Changes to a helical minibinder against a Dictyobacter nitroreductase

The target was a nitroreductase from Dictyobacter, or possibly one domain of it. The site ran along its largely hydrophobic N-terminal helix and onto neighbouring loops and strands. All structures and binding outcomes here came from computation, and nothing was measured.

Target sequence: MKMNPLIETLWKGFVQLHIALYHLTRGRFMSKRTILITTIGRKSGKPRTRALYGIQDNGNYVFIASYGGSPQHPDWYRNLQANPRVIVEDHGRTITTRASTVIDEEEYKRLWSRMTAMYSGYDDYQKKTERKIPVVLLKPEQSVSRR

Starting binder sequence: MSARERRLRELIRELERVRDALLEAIRKAIAEGDEEGLRRVAEAHESFVMEELPEIAEEIRELLQ

Predicted structure:
């Protein structure tokens, strides 16, 4: 048996427990920078939830698809490329958003700088990979009272 | 046993220690009705998942290459 199955089980357990605690407490025990996003699985069509560090910038949520410096994009980024409708849960608030990848170099640099000010580890992740790590905007869709 | 294998075993044991400590802390907080204890456990778990676990994962990926 390879080490991968045991490692995967331990990893998934840590991540799923974190998300469960976030839901149970409505994020009240978690850092203000921790936000849950839910994408639609590109293969399964099922909702997939991940906890990410994020910031708000000009009314948008900003995330970095660092995946710890992996040469591959994380699944949540691949999912939102296939279906840009993403649900944000932010400490008890639920917001439907539309995702886009930042293309403009000046905006990329500005947002990257804001994200590294929040968590300096992103610079180290970029050093570990040839992949240009995407900066993702989640733009709130207009909230309408639908009664 | 190779240095690579030794390092992998060390990382796995570290994850198991974190898991066991987390589960014990949760069990104790629940048994004692200790909401502040549960808050501290949740905060520590978040820091581990968000800041340490990705670095451990990357090291494991490198060792398995």
């Amino acid at each position: 048996m390879k080490m991968n199955p045991l490692i995967e089980t331990l990893w998934k357990g840590f991540v799923q427990l974190h998300i469960a605690l976030y839901h149970l407490t409505r994020g009240r025990f978690m850092s203000k920078r921790t936000i849950l996003i839910t994408t639609i699985g590109r293969k399964s069509g099922k909702p997939r939830t991940r906890a990410l560090y994020g910031i708000q910038d000009n009314g948008n949520y900003v995330f970095i698809a660092s995946y710890g410096g992996s040469p591959q994009h994380p699944d949540w980024y691949r999912n939102l490329q296939a279906n840009p409708r993403v649900i944000v849960e932010d400490h008890g608030r639920t917001i439907t958003t539309r995702a886009s990848t930042v293309i403009d170099e000046e905006e990329y640099k500005r947002l990257w700088s804001r994200m590294t000010a929040m968590y300096s580890g992103y610079d180290d992740y970029q050093k570990k990979t040839e992949r240009k790590i995407p900066v993702v905007l989640l733009k709130p869709e207009q909230s309408v009272s639908r009664r | 046993m190779s240095a690579r294998e030794r390092r992998l075993r060390e990382l796995i044991r570290e994850l198991e220690r974190v898991r066991d400590a987390l589960l014990e802390a949760i069990r104790k907080a629940i048994a004692e009705g200790d909401e502040e204890g549960l808050r501290r456990v949740a905060e520590a778990h978040e820091s581990f998942v968000m800041e340490e676990l990705p670095e451990i994962a990357e090291e494991i990926r490198e060792l398995l290459q």

The 65-residue binder laid two helices against the site. The first met the target's Ile7, Leu10, Phe14 and Leu17, while the second also reached Trp11, His18, the loop around Phe29 and the strand carrying Tyr53. Each mutant carried one change to the binder and was compared with the working design, the best sequence up to that point.

The first mutant changed glutamate 46 to arginine in the second helix. The glutamate had hydrogen-bonded to the target's His18, Thr34 and Ser31 backbone, and rested against Met30. Introducing arginine greatly decreased the predicted affinity. The binder could no longer be placed reliably, probably because a long, positive hydrogen-bond donor could not stand in for a compact acceptor.

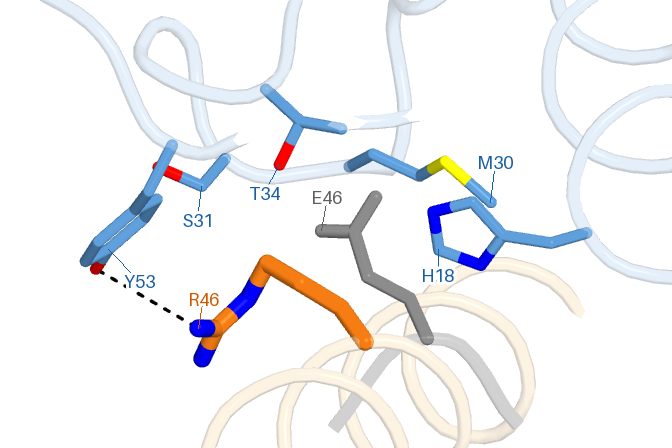
Glutamate 46 to arginine near the target's His18, Ser31 and Thr34, with the old side chain gray, the new one orange and target residues blue. These views use one predicted model apiece and draw its polar contacts as dashes; some don't hold up in repeat predictions, and the text doesn't count them.

Next came leucine 22 to phenylalanine, in the first helix, where the leucine had touched the target's Phe14 and Leu17. Put simply, the change made the binder stick more tightly in the prediction, and this became the working design. The ring itself only grazed Phe14, and the binder's His45 lost a hydrogen bond to the Phe14 backbone. However, the binder's Ile26 now reached the target's Leu17 and Leu21, and its Glu35 reached Phe29, suggesting that the benefit came from a shift in how the helices sat.

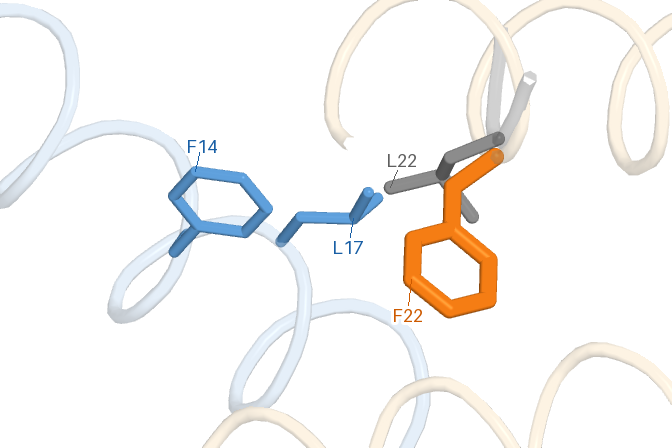
Leucine 22 to phenylalanine, with the target's Phe14 and Leu17.

Methionine 50 to leucine altered a second-helix residue that lay against the target's His18, Ala51, Leu52 and Tyr53. It made predicted binding much weaker. Leucine kept His18 and Tyr53 but missed Ala51 and Leu52, and the binder's Glu51 lost a salt bridge to the target's Arg33. Methionine's long, flexible chain apparently reached a part of the strand that a shorter, branched one could not.

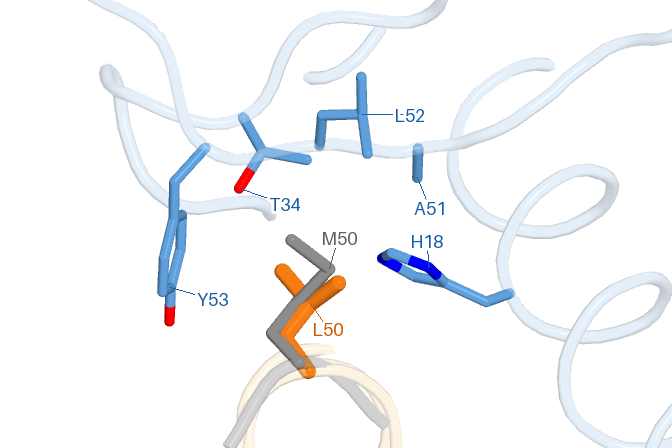
Methionine 50 to leucine, with the target's His18, Ala51, Leu52 and Tyr53.

Alanine 42 to valine enlarged a second-helix residue that had touched only the target's Phe29. Introducing valine increased the predicted affinity, and the working design now carried both Phe22 and Val42. Valine met the target's Leu21 and Met30 as well as Phe29. Its extra methyl groups probably filled a hydrophobic gap between helix and loop, outweighing the loss of contact between the binder's Ile26 and the target's Leu17.

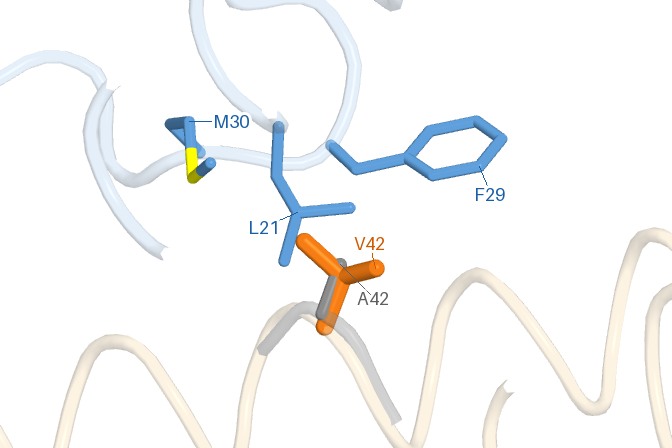
Alanine 42 to valine, with the target's Leu21, Phe29 and Met30.

One turn along, histidine 45 to valine replaced a ring lying against the target's Phe14, Leu17 and His18. The binder was predicted to stick much as before, so the working design stood. Valine kept Leu17 and His18 and traded Phe14 for Leu21. The binder's Phe22 and Ile26 settled against the target helix and its Glu35 formed a salt bridge with the target's Arg28, which may have offset the smaller side chain.

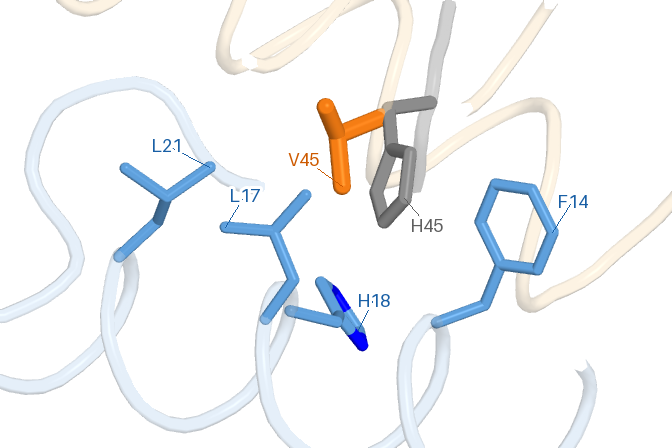
Histidine 45 to valine, with the target's Phe14, Leu17, His18 and Leu21.

Glutamate 62 to arginine reversed a charge near the binder's C-terminus, at a position with no lasting target contact. It made predicted binding essentially no different and was not kept. Arginine found no partner either, presumably because the position lay too far from the target.

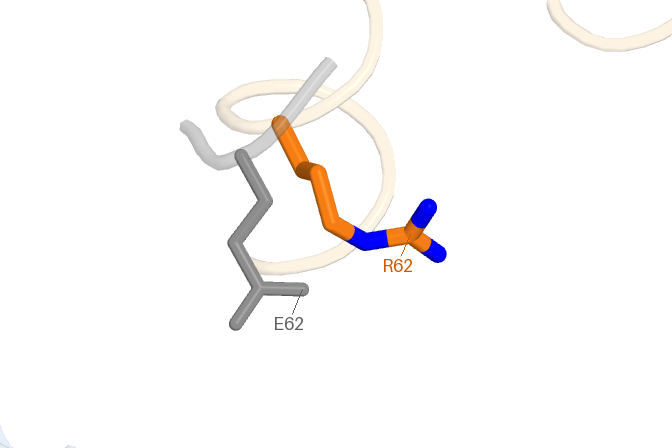
Glutamate 62 to arginine, with no target residue near enough to show.

Glutamate 55 to lysine reversed another second-helix charge, on a residue that had brushed the target's Tyr125. Introducing lysine left the predicted affinity about unchanged, and the glutamate stayed. Lysine made no consistent contact, so the touch on Tyr125 had probably contributed little.

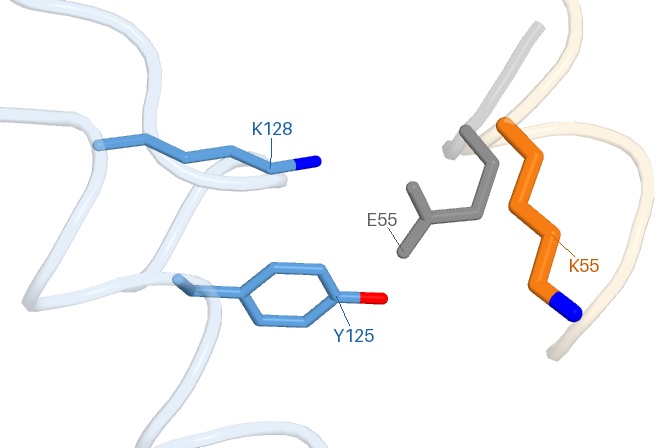
Glutamate 55 to lysine, with the target's Tyr125 and Lys128.

Glutamate 58 to isoleucine removed a charge from the second helix that had been in marginal contact with the target's Gly68 and Lys128. Put simply, the modelled binder held on about as before, and the change was set aside. Isoleucine rested against Gly68, but a glycine in a loop probably offered little surface to bury.

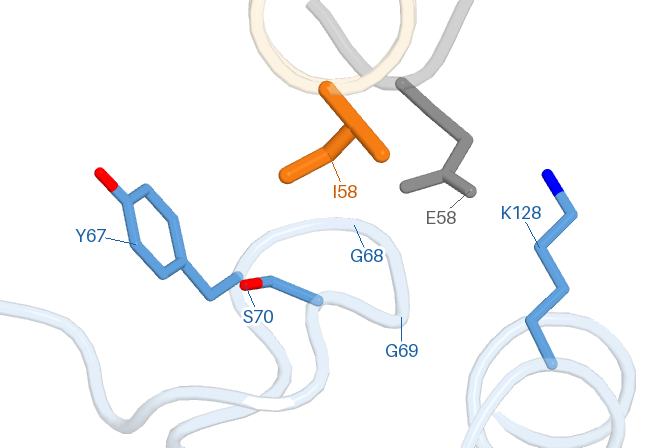
Glutamate 58 to isoleucine, with the target's Tyr67, Gly68 and Lys128.

Back in the first helix, isoleucine 26 to threonine changed a residue in light contact with the target's Leu17 and Leu21. It made predicted binding weaker and was dropped. Threonine only skimmed Leu21, although the binder's His45 regained its hydrogen bond to the target's Phe14 backbone. A smaller, polar side chain likely suited these leucines less well.

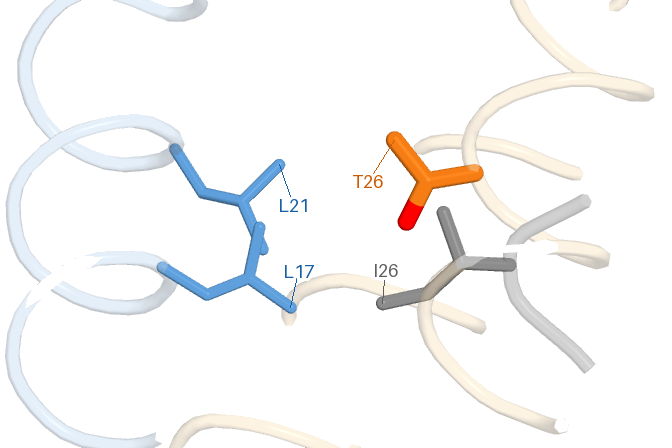
Isoleucine 26 to threonine, with the target's Leu17 and Leu21.

Glutamate 51 to arginine replaced a second-helix residue that formed a salt bridge with the target's Arg33 and both leaned on and hydrogen-bonded to Tyr53. Introducing arginine left the predicted affinity roughly unchanged, and it was not adopted. Only a faint touch on Tyr53 remained, while the binder's Ile26 gained contact with the target's Leu17. The lost polar bonds may have been worth little, as is common where water competes for them.

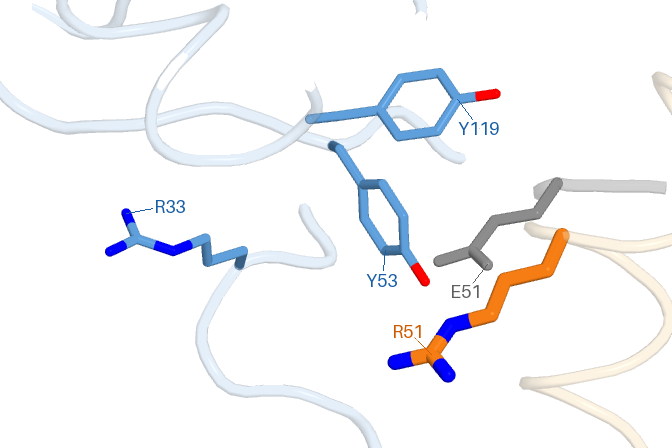
Glutamate 51 to arginine, with the target's Arg33, Tyr53 and Tyr119.

Histidine 45 to glutamine returned to the ring that touched the target's Phe14, Leu17 and His18. The binder was expected to stick about as tightly as before, and histidine was retained. Glutamine hydrogen-bonded to the Phe14 backbone and lay against Leu17, His18 and Leu21, while the binder's Phe22 and Ile26 again closed on the target helix. Like valine, it preserved the His18 contact, and the ring itself seemed dispensable.

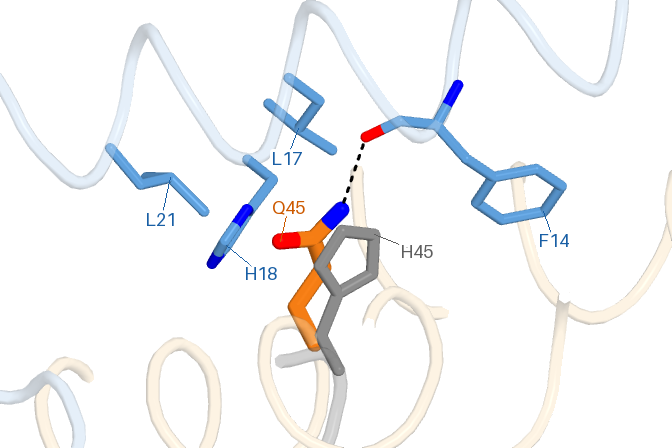
Histidine 45 to glutamine, with the target's Phe14, Leu17, His18 and Leu21.

Leucine 15 to tyrosine enlarged a first-helix residue that sat against the target's Leu10 and Phe14. It made predicted binding weaker, so leucine stayed. Tyrosine kept both contacts and added Trp11, and the second helix gained some contacts too. But the binder's Ile12 left the target's Leu6, and its Glu16 and Arg19 left Leu10, as though the bulky ring had levered the first helix away.

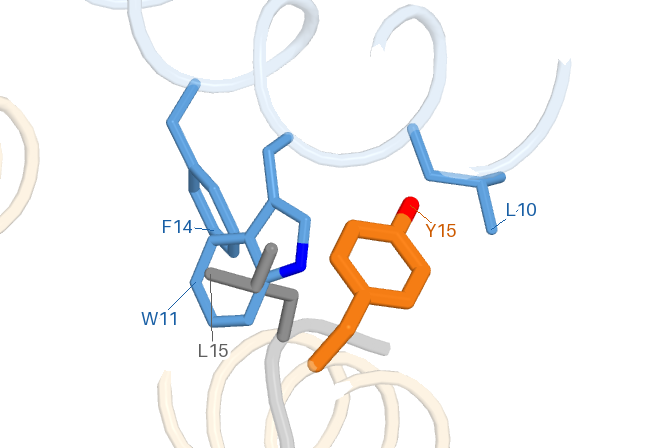
Leucine 15 to tyrosine, with the target's Leu10, Trp11 and Phe14.

Leucine 15 to valine shortened the same side chain beside the target's Leu10 and Phe14. Introducing valine decreased the predicted affinity, and it was not carried forward. It still touched both residues, but the binder's Ile12 lost the target's Leu6 and its Ile60 lost Ile7. Since larger and smaller replacements both cost contacts elsewhere, leucine probably set the spacing at this end of the interface.

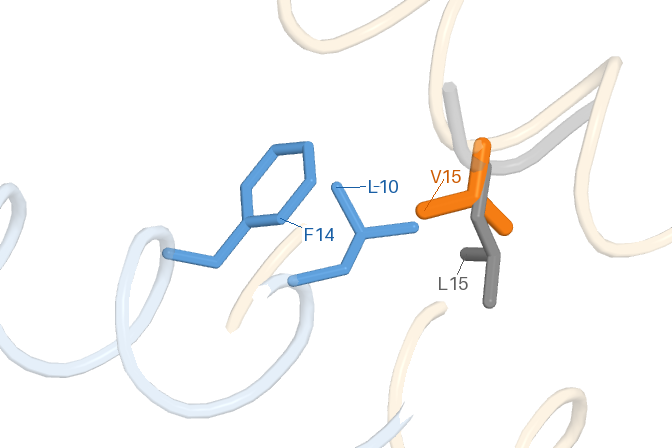
Leucine 15 to valine, with the target's Leu10 and Phe14.

Glutamate 46 to phenylalanine put an aromatic ring in place of the carboxylate bonded to the target's His18, Thr34 and Ser31 backbone. Put simply, the binder was predicted to stick far less tightly, and the change was discarded. As with arginine, no dependable binding arrangement emerged. Both replacements were bulkier and neither could replace those hydrogen bonds, suggesting that the glutamate anchored the binder.

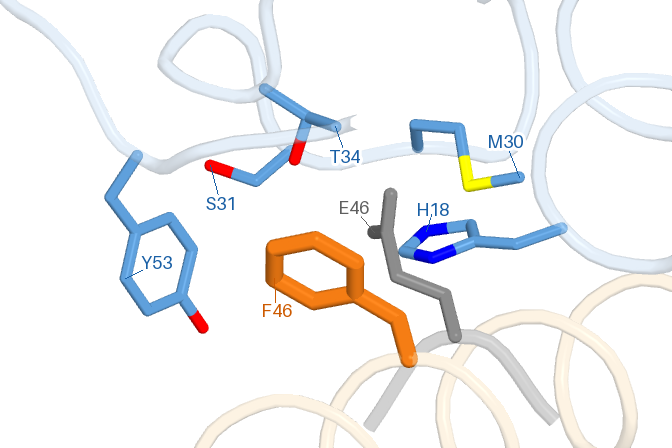
Glutamate 46 to phenylalanine, with the target's His18, Met30, Ser31 and Thr34.

Isoleucine 26 to glutamine revisited the light contact with the target's Leu17 and Leu21. It made predicted binding much weaker, and isoleucine remained. The binder's position on the target became uncertain, a larger effect than such slight contacts could explain. Together with threonine, the result suggested a need for a hydrophobic residue here, perhaps partly to hold the binder's own helices together.

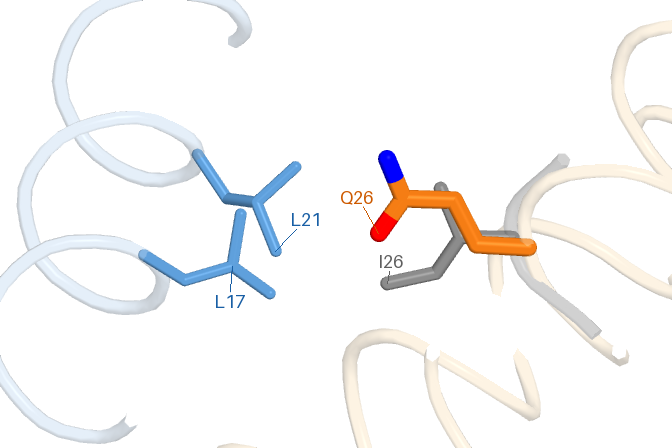
Isoleucine 26 to glutamine, with the target's Leu17 and Leu21.

Valine 49 to tyrosine changed a second-helix residue nestled against the target's Phe14 and His18. Introducing tyrosine sharply decreased the predicted affinity, and it was rejected. The ring added the target's Val15, and the binder's His45 formed a hydrogen bond to the target's His18. However, the binder's Glu46 lost its own bond to His18 and its close fit against Thr34. The extra bulk appeared to disturb that anchor.

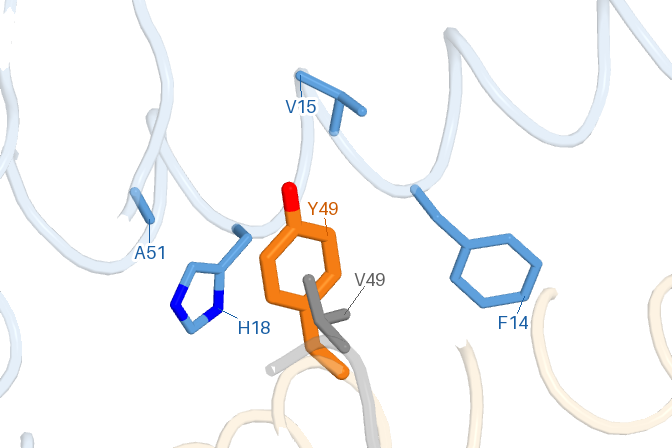
Valine 49 to tyrosine, with the target's Phe14, Val15 and His18.

Phenylalanine 48 to tyrosine added a hydroxyl to a second-helix ring that touched the target's Phe14. The binder was predicted to hold on much as before, and the working design stood. Tyrosine made the same contact, so the hydroxyl was apparently accommodated without finding a partner.

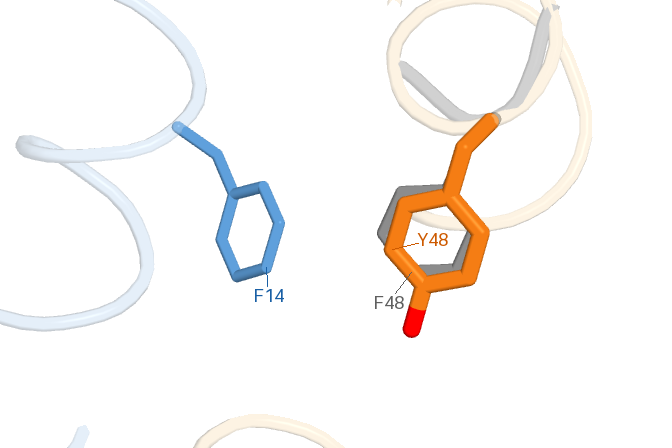
Phenylalanine 48 to tyrosine, with the target's Phe14.

Histidine 45 to isoleucine again replaced the residue facing the target's Phe14, Leu17 and His18. It made predicted binding much weaker and was not kept. Isoleucine touched Leu17 and Leu21 but, unlike histidine, valine and glutamine, missed His18. That loss may have been the cause, though the contacts did not show why isoleucine sat so differently from valine.

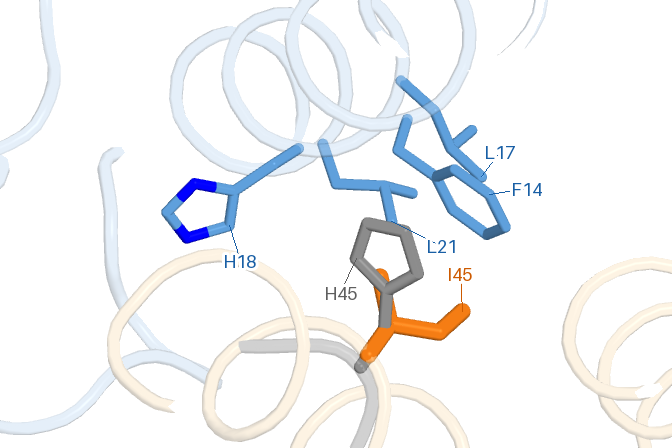
Histidine 45 to isoleucine, with the target's Phe14, Leu17, His18 and Leu21.

Glutamate 16 to tryptophan changed a first-helix residue resting on the target's Leu10. Introducing tryptophan decreased the predicted affinity, so the glutamate stayed. The ring kept Leu10 and added Leu6, and these contacts did not account for the decline.

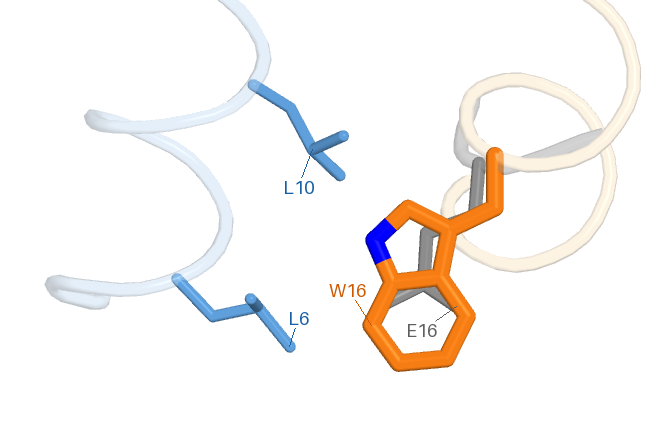
Glutamate 16 to tryptophan, with the target's Leu6 and Leu10.

The best design overall combined leucine 22 to phenylalanine with alanine 42 to valine. It had a confidently modelled interface and was predicted to bind far better than the starting binder.

Final binder sequence: MSARERRLRELIRELERVRDAFLEAIRKAIAEGDEEGLRRVVEAHESFVMEELPEIAEEIRELLQ

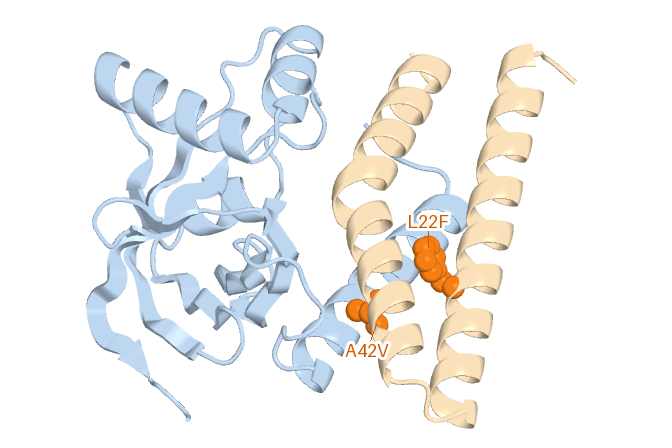
The whole final complex, with the target pale blue, the binder pale orange and the changed side chains, Phe22 and Val42, as orange spheres.

Against this target, the predictions favored a polar anchor surrounded by closely fitted hydrophobic residues. The anchor was the binder's Glu46, accepting hydrogen bonds around the target's His18, Ser31 and Thr34. Beside it, binder position 50 needed methionine's reach to the target strand, position 49 a compact side chain such as valine, and position 42 a valine to meet the target's Leu21, Phe29 and Met30. In the first helix, the predictions favored leucine at 15, phenylalanine at 22 and hydrophobic isoleucine at 26. Position 45 accepted histidine, valine or glutamine, all of which kept contact with the target's His18, while the changes tried at 48, 51, 55, 58 and 62 mattered little.

The predictions argued against replacing Glu46, making position 26 polar, shortening 15 or 50, putting isoleucine at 45, or adding large aromatics at 15, 16 or 49. An extra contact at the changed residue was a poor guide unless the rest of the interface stayed seated.